# A helical minibinder against CheW from Vibrio albus

Target sequence: MTDTRDPTAVSAAASVTQYLTFICSGERLAVEILDVKELLEMTNMTRVPMTPEFIRGVINLRGSVVPVVDLSARLTGKVCSLTKRSSIVLVEVTQDEHTQILGMLVDEVSEILEIDSNHIQPPPSFGAHIRTDFIRAMGNVNGEFIILLAIDKVLSVEELSSLEALAHQSSQPEYRPDQTPSVKQQEQL

Starting binder sequence: DLLTPEQLARMRAFVEVKRDEREALEREIEEALRRGEITEEEGKARMARWLRETIEERIRRMRQ

The site on the chemotaxis protein CheW consisted mostly of strands and loops. Target residues Ile33, Leu34, Val36, Leu39, Val109 and Ile112 offered a hydrophobic surface, on which the second helix of the 64-residue binder laid Met47, Leu51, Ile55, Ile59 and Met62. The binder's first helix met a charged patch, where its Glu16, Arg19, Arg22 and Glu23 faced target Lys37, Glu38 and Arg62.

All structures and binding effects described here were computed, and experiments would be needed to confirm them. Each trial introduced a mutation into the parent sequence, meaning the best design up to that point, and was judged against it.

## The second helix along target Leu34 and Leu39

In trial 1, Met47→Leu left predicted affinity essentially unchanged. The binder's methionine had rested against target Leu34, and leucine did the same, while neighboring binder Ala48 also came into contact with that residue. Either hydrophobic side chain apparently served here, and the parent sequence kept methionine.

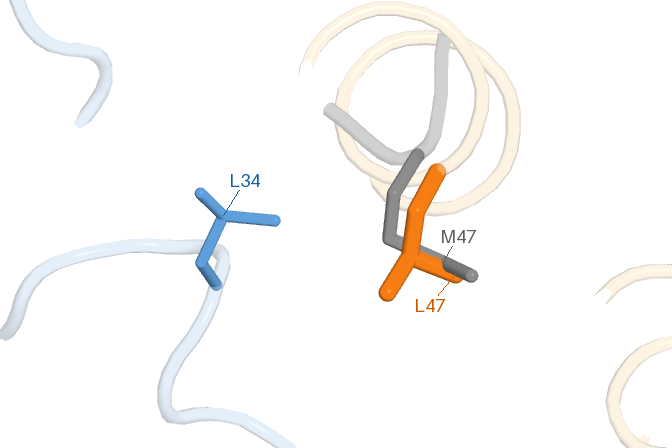
Met47→Leu beside target Leu34, with the old side chain in gray, the new one in orange and the target in blue. Throughout, dashed lines are the polar contacts of just the one model drawn; the discussion ignores those that don't recur across predictions.

Lys44→Tyr, in trial 2, was computed to be unfavorable. Although lysine is charged at its tip, its flexible hydrocarbon stem can make hydrophobic contacts, and binder Lys44 had lain against target Leu34. Tyrosine only grazed that leucine, perhaps because a rigid ring could not follow the same path. The mutation was dropped.

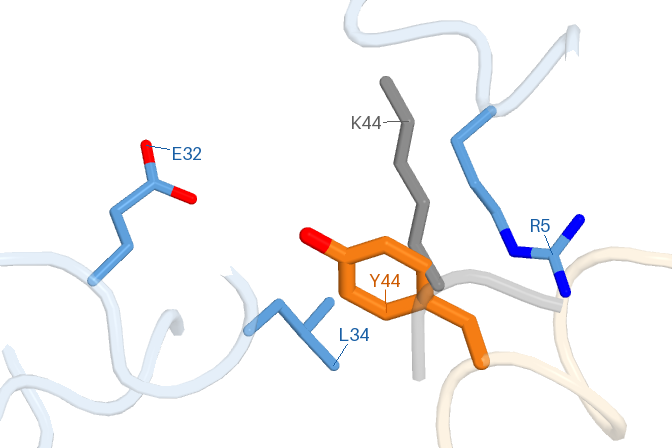
Lys44→Tyr with target Arg5, Glu32 and Leu34.

Predicted affinity decreased with Arg58→Glu in trial 3. The binder's arginine had packed against target Leu39, hydrogen-bonded to its backbone and formed a salt bridge with target Glu41. Glutamate hardly reached Leu39, and binder Leu3 and Met11 lost their contacts with target Glu41 as well. A short acidic side chain probably covered too little of this strand while placing a negative charge near the target's own. Arginine stayed in the parent sequence.

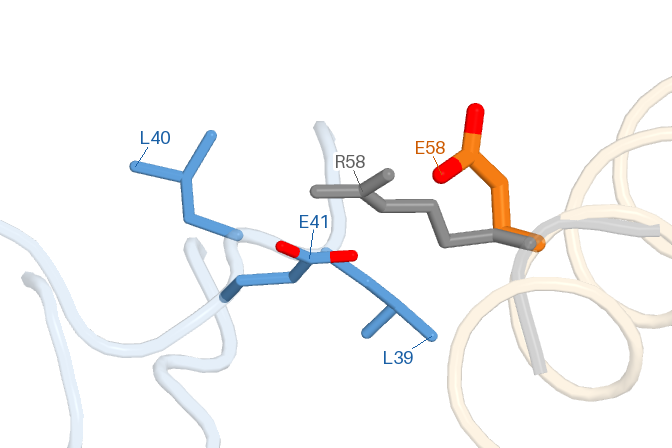
Arg58→Glu beside target Leu39, Leu40 and Glu41.

## The N-terminus and the first helix

Trial 4, Asp1→Asn, made no appreciable difference to predicted binding. Neither residue held a steady contact with the target from the binder's N-terminal loop, so removing the side-chain charge presumably had little to disturb. Binder Met11 came away from target Glu41 at no evident cost, and the parent sequence was retained.

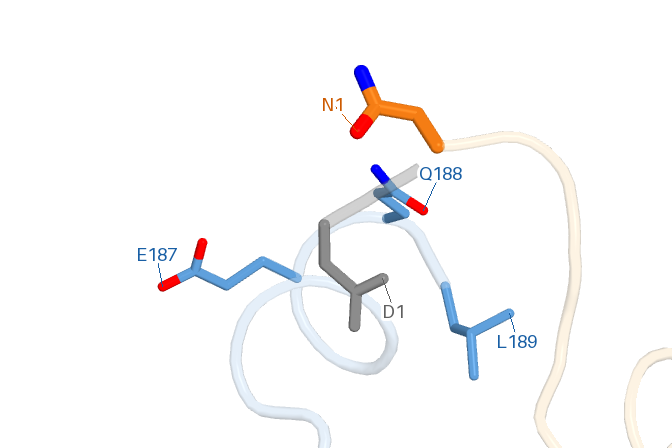
Asp1→Asn with target Glu187, Gln188 and Leu189, the old binder superimposed on the new pose.

The Arg22→Lys mutation of trial 5 was predicted to diminish binding. Binder Arg22 had hydrogen-bonded to the backbone of target Val36 and Lys37 and had leaned against Lys37 despite their like charges. Lysine kept the bond to Lys37 and the nearby positive charge, but lost the packing and the bond to Val36. Elsewhere, binder Glu16 lost its salt bridge to target Arg62, while binder Ala48 gained contact with target Leu34. The likely lesson was that arginine's broad guanidinium group could span neighboring backbone carbonyls better than a single amine. Lysine was not adopted.

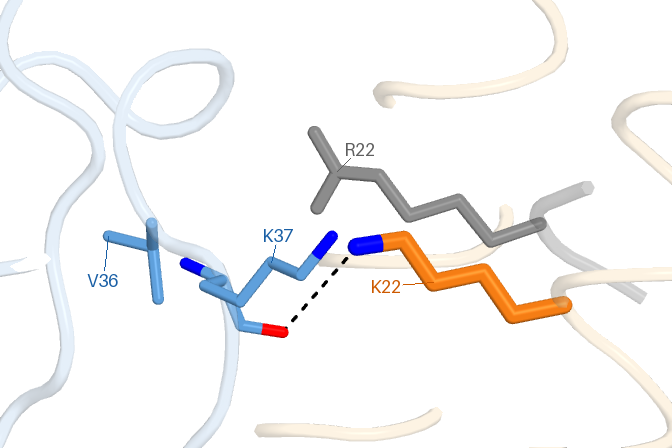
Arg22→Lys next to target Val36 and Lys37.

With Glu16→Trp in trial 6, predicted affinity decreased. The binder's glutamate had formed a salt bridge with target Arg62, whereas tryptophan only brushed target Arg62 and Pro177. A bulky aromatic group with little to bury itself against seemed to suit this polar neighborhood less well than an acid, and glutamate remained.

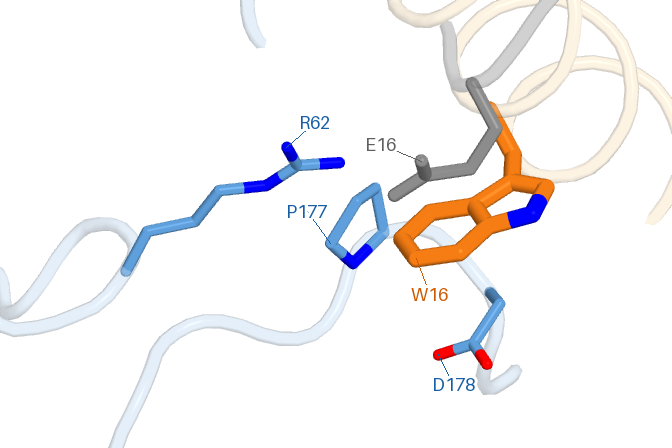
Glu16→Trp with target Arg62, Pro177 and Asp178.

Asp1→Gln was computed to be neutral in trial 7. Where the binder's aspartate had no stable partner, glutamine made a glancing contact with target Lys84, and binder Leu3 slipped off target Glu41. As with asparagine, the identity of the first residue appeared to matter little, and the parent sequence did not change.

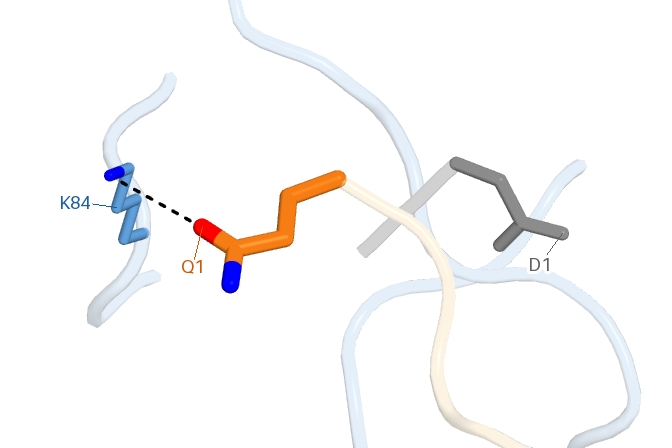
Asp1→Gln near target Lys84, with the old binder overlaid on the new pose.

## The hydrophobic surface at target Ile33 and Leu34

In trial 8, Leu51→Arg was computed to be strongly unfavorable. Binder Leu51 had sat against target Ile33 and Leu34. With arginine there, the binder could no longer be placed reliably on the target, so no new contacts could be read. The natural inference was that a long, charged side chain could not be accommodated on this nonpolar surface, where it would have to shed water without a compensating partner. Leucine was kept.

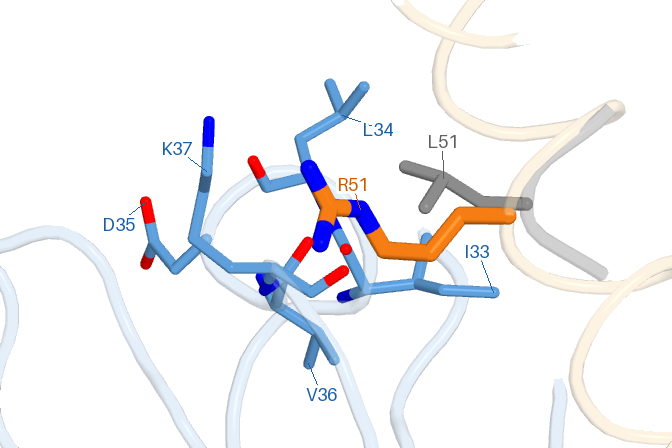
Leu51→Arg with target Ile33 through Lys37, the variant superimposed on the earlier design's pose.

## Target Glu38 and Arg62, and the binder's N-terminal loop

Trial 9 introduced Arg19→Val, which was predicted to diminish binding. Binder Arg19 had made a salt bridge with target Glu38 and lain along target Leu61 and Arg62. Valine touched target Lys37 and Arg62 but gave up Glu38 and Leu61. The losses spread to binder Glu16's salt bridge with target Arg62, binder Arg22's hydrogen bond to target Lys37 and binder Leu3's contact with target Glu41. Removing a positive charge from beside target Arg62 evidently did not repay all this, and valine was set aside.

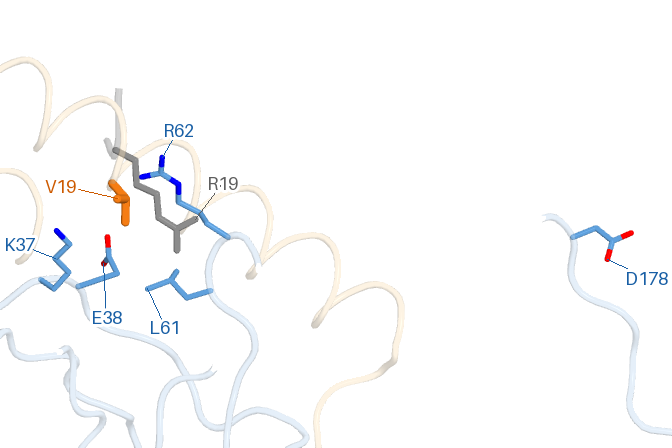
Arg19→Val among target Lys37, Glu38, Leu61 and Arg62.

Predicted affinity held about level with Leu2→Tyr in trial 10. The binder's leucine had only skimmed target Met42, and tyrosine found no lasting contact. Binder Leu3 left target Glu41, and binder Arg63 no longer lay close to the like charge of target Arg85. These peripheral changes seemed to amount to little, and the parent sequence stood.

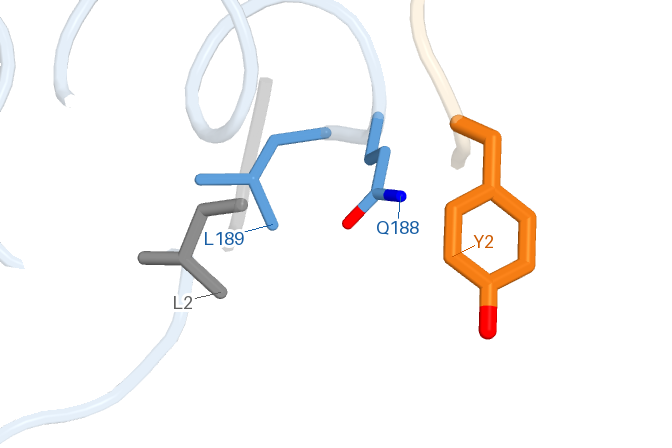
Leu2→Tyr with target Gln188 and Leu189, the old binder placed on the new pose.

Arg19→Lys, in trial 11, was computed to be unfavorable. Lysine still lay against target Arg62, with like charges close together, but it lacked arginine's salt bridge to target Glu38 and its contact with target Leu61. Binder Leu3 also lost target Glu41. Taken with the valine result, this suggested that the position needed arginine's reach and shape, for which a positive charge alone was no substitute. Binder Arg19 was retained.

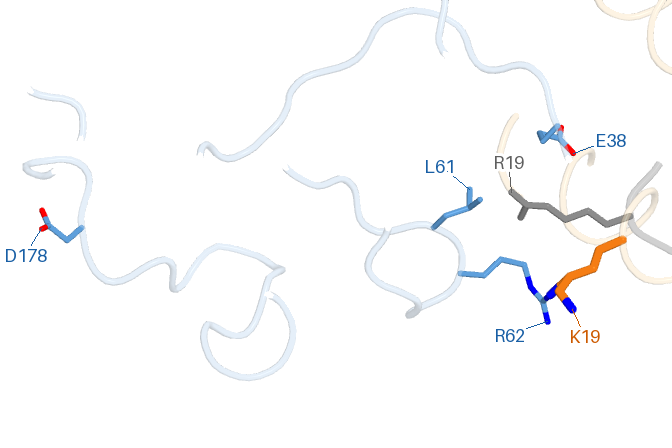
Arg19→Lys with target Glu38, Leu61 and Arg62.

## The second helix beside the contact face

In trial 12, Trp50→Phe was predicted to boost binding. Neither aromatic side chain made a steady contact with the target, so direct contacts did not explain the result. The binder shifted its pose, with its Glu26 gaining a salt bridge to target Lys37 and its Ala48 settling against target Leu34, while its Leu3 and Met62 left target Glu41. The smaller ring may have acted indirectly by changing how the helices were seated. The Phe50 variant became the parent sequence.

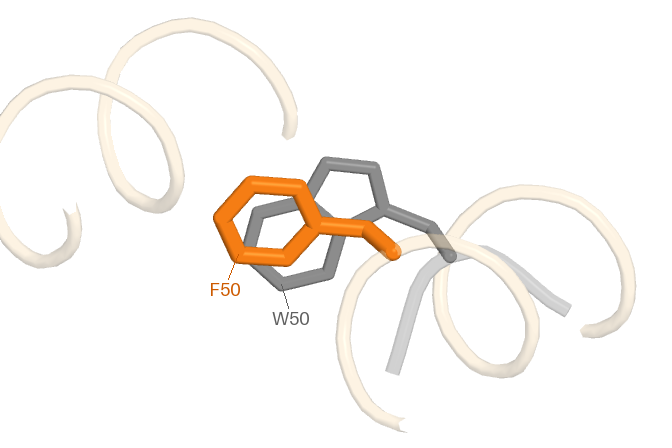
Trp50→Phe on the binder, with no target residue near enough to be drawn.

## The first helix across target Lys37 and Arg62

Glu16→Trp, made on the new parent sequence in trial 13, decreased predicted affinity sharply. Here binder Glu16 had only a slight contact with target Arg62, as did tryptophan, so a lost salt bridge at this position could not be the explanation. The pose moved, however. Binder Arg19 lost its packing and salt bridge with target Glu38, and binder Asp20 lost a salt bridge with target Arg62, although binder Met62 regained target Glu41. The large ring probably unsettled the surrounding charge network, and it was again discarded.

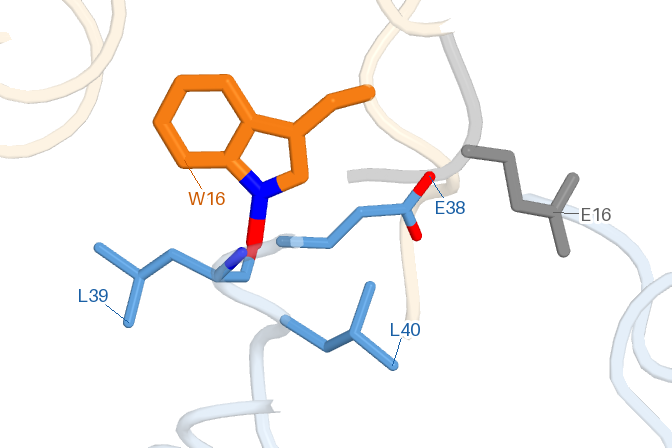
Glu16→Trp with target Glu38, Leu39 and Leu40, the old binder superimposed on the new pose.

Trial 14, Glu23→Phe, was predicted to diminish binding. The binder's glutamate had paired with target Arg62 in a salt bridge, whereas phenylalanine held no consistent contact. The pose shifted, and binder Arg19 stopped packing against target Glu38. An aromatic ring can stack on arginine, but none of that appeared here, so the mutation seemingly gave up an ion pair for nothing. Glutamate stayed.

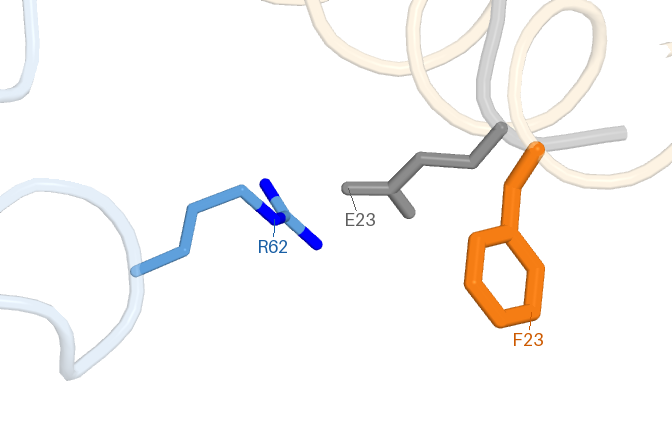
Glu23→Phe near target Arg62.

A large decrease in predicted affinity followed Arg22→Phe in trial 15. In this parent sequence, binder Arg22 rested on target Lys37 and hydrogen-bonded to its backbone. Phenylalanine preserved the packing and removed the charge repulsion, but its ring could not donate the hydrogen bond. Binder Arg19 also lost its packing against target Glu38, and binder Arg63 exchanged a backbone hydrogen bond with target Ser110 for a salt bridge with target Glu108. Together with the lysine trial, this pointed to backbone recognition as the main job of binder Arg22, which was kept.

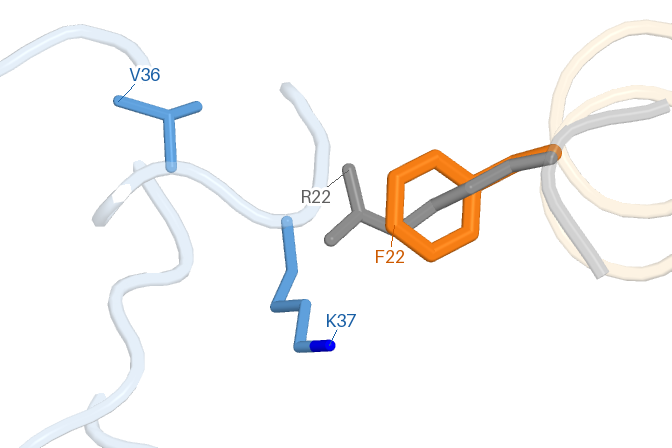
Arg22→Phe beside target Val36 and Lys37.

## The strands carrying target Leu39, Leu40 and Ser87

Predicted affinity increased with Arg58→Tyr in trial 16. In the Phe50 parent sequence, binder Arg58 lay against target Leu39 and hydrogen-bonded to the backbone of target Leu39 and Leu40, without its original salt bridge to target Glu41. Tyrosine gave up the bond to Leu39, kept the one to Leu40 and added a hydrogen bond to target Ser87, while packing against all of these residues. Binder Leu2 also gained contact with target Leu82, and binder Ile55 with target Leu20.

A ring tipped with a hydroxyl plausibly suited this mixed surface by covering the leucines while still satisfying polar groups. That reading also fitted glutamate, which had done neither. Tyr58 joined Phe50 in the parent sequence.

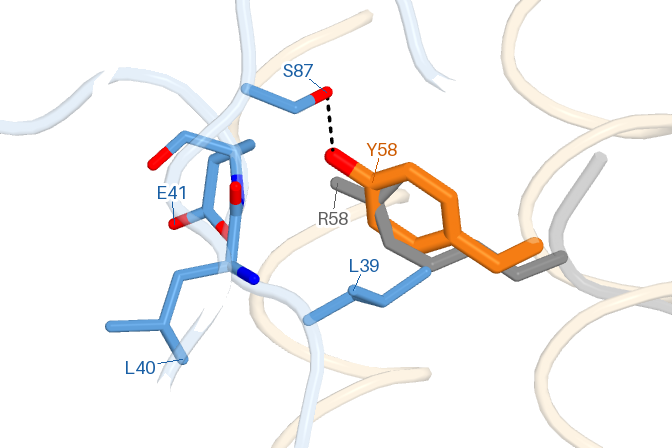
Arg58→Tyr with target Leu39, Leu40, Glu41 and Ser87.

## The rim near target Arg62

In trial 17, Glu16→Asp had no clear effect on predicted affinity. Both acids made only marginal contact with target Arg62, and farther away binder Arg63 came to rest against target Arg85. Shortening the side chain while preserving its charge was apparently tolerated where tryptophan had not been. The parent sequence kept glutamate.

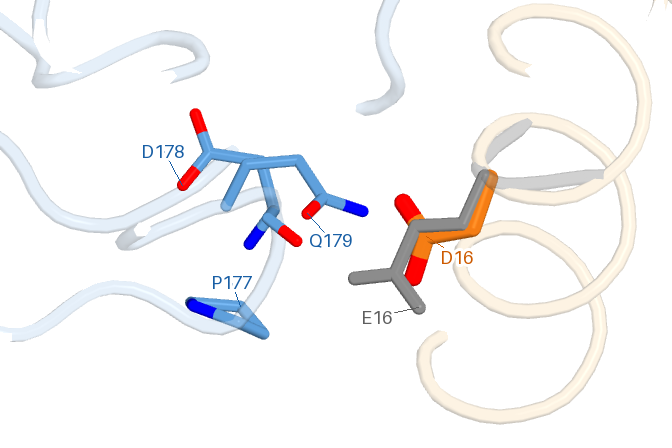
Glu16→Asp with target Pro177, Asp178 and Gln179.

## What the CheW surface favored

The best design carried Trp50→Phe + Arg58→Tyr. Its predicted binding was much better than that of the starting design, and its interface was modelled with confidence.

Final binder sequence: DLLTPEQLARMRAFVEVKRDEREALEREIEEALRRGEITEEEGKARMARFLRETIEEYIRRMRQ

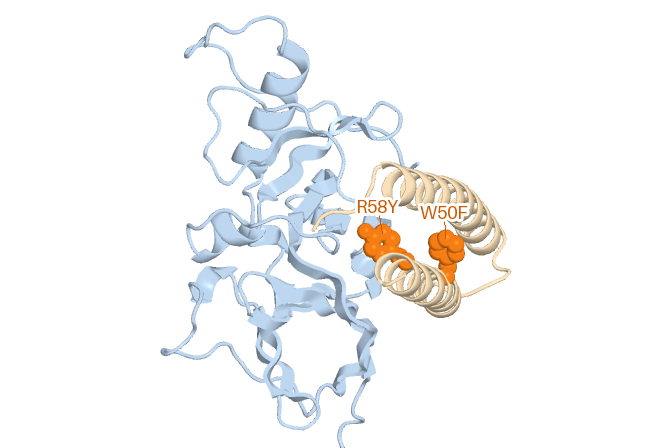
The whole final complex, with the target in pale blue, the binder in pale orange and the side chains from Trp50→Phe + Arg58→Tyr as orange spheres.

The predictions favored a binder whose second helix presented a nonpolar face to target Ile33, Leu34, Leu39 and Ile112. On the binder, that meant leucine rather than a charged arginine at 51, methionine or leucine at 47, and flexible lysine over tyrosine at 44. Binder Ile55 and Ile59 extended this face, although neither was varied. Position 58 did best with tyrosine, which combined packing and hydrogen bonding around target Leu40 and Ser87, and did poorly with a short acid. Phenylalanine was preferred to tryptophan at 50, apparently through its effect on the pose, while the changes at binder positions 1 and 2 mattered little.

On the binder's first helix, the predictions favored specific polar side chains: Arg19 to reach target Glu38, Arg22 to hold the target backbone at Val36 and Lys37, Glu23 to pair with target Arg62, and either acid at 16. The substitutions to avoid there were lysine in place of either arginine, a short hydrophobic residue at 19, and bulky aromatic rings at 16, 22 or 23.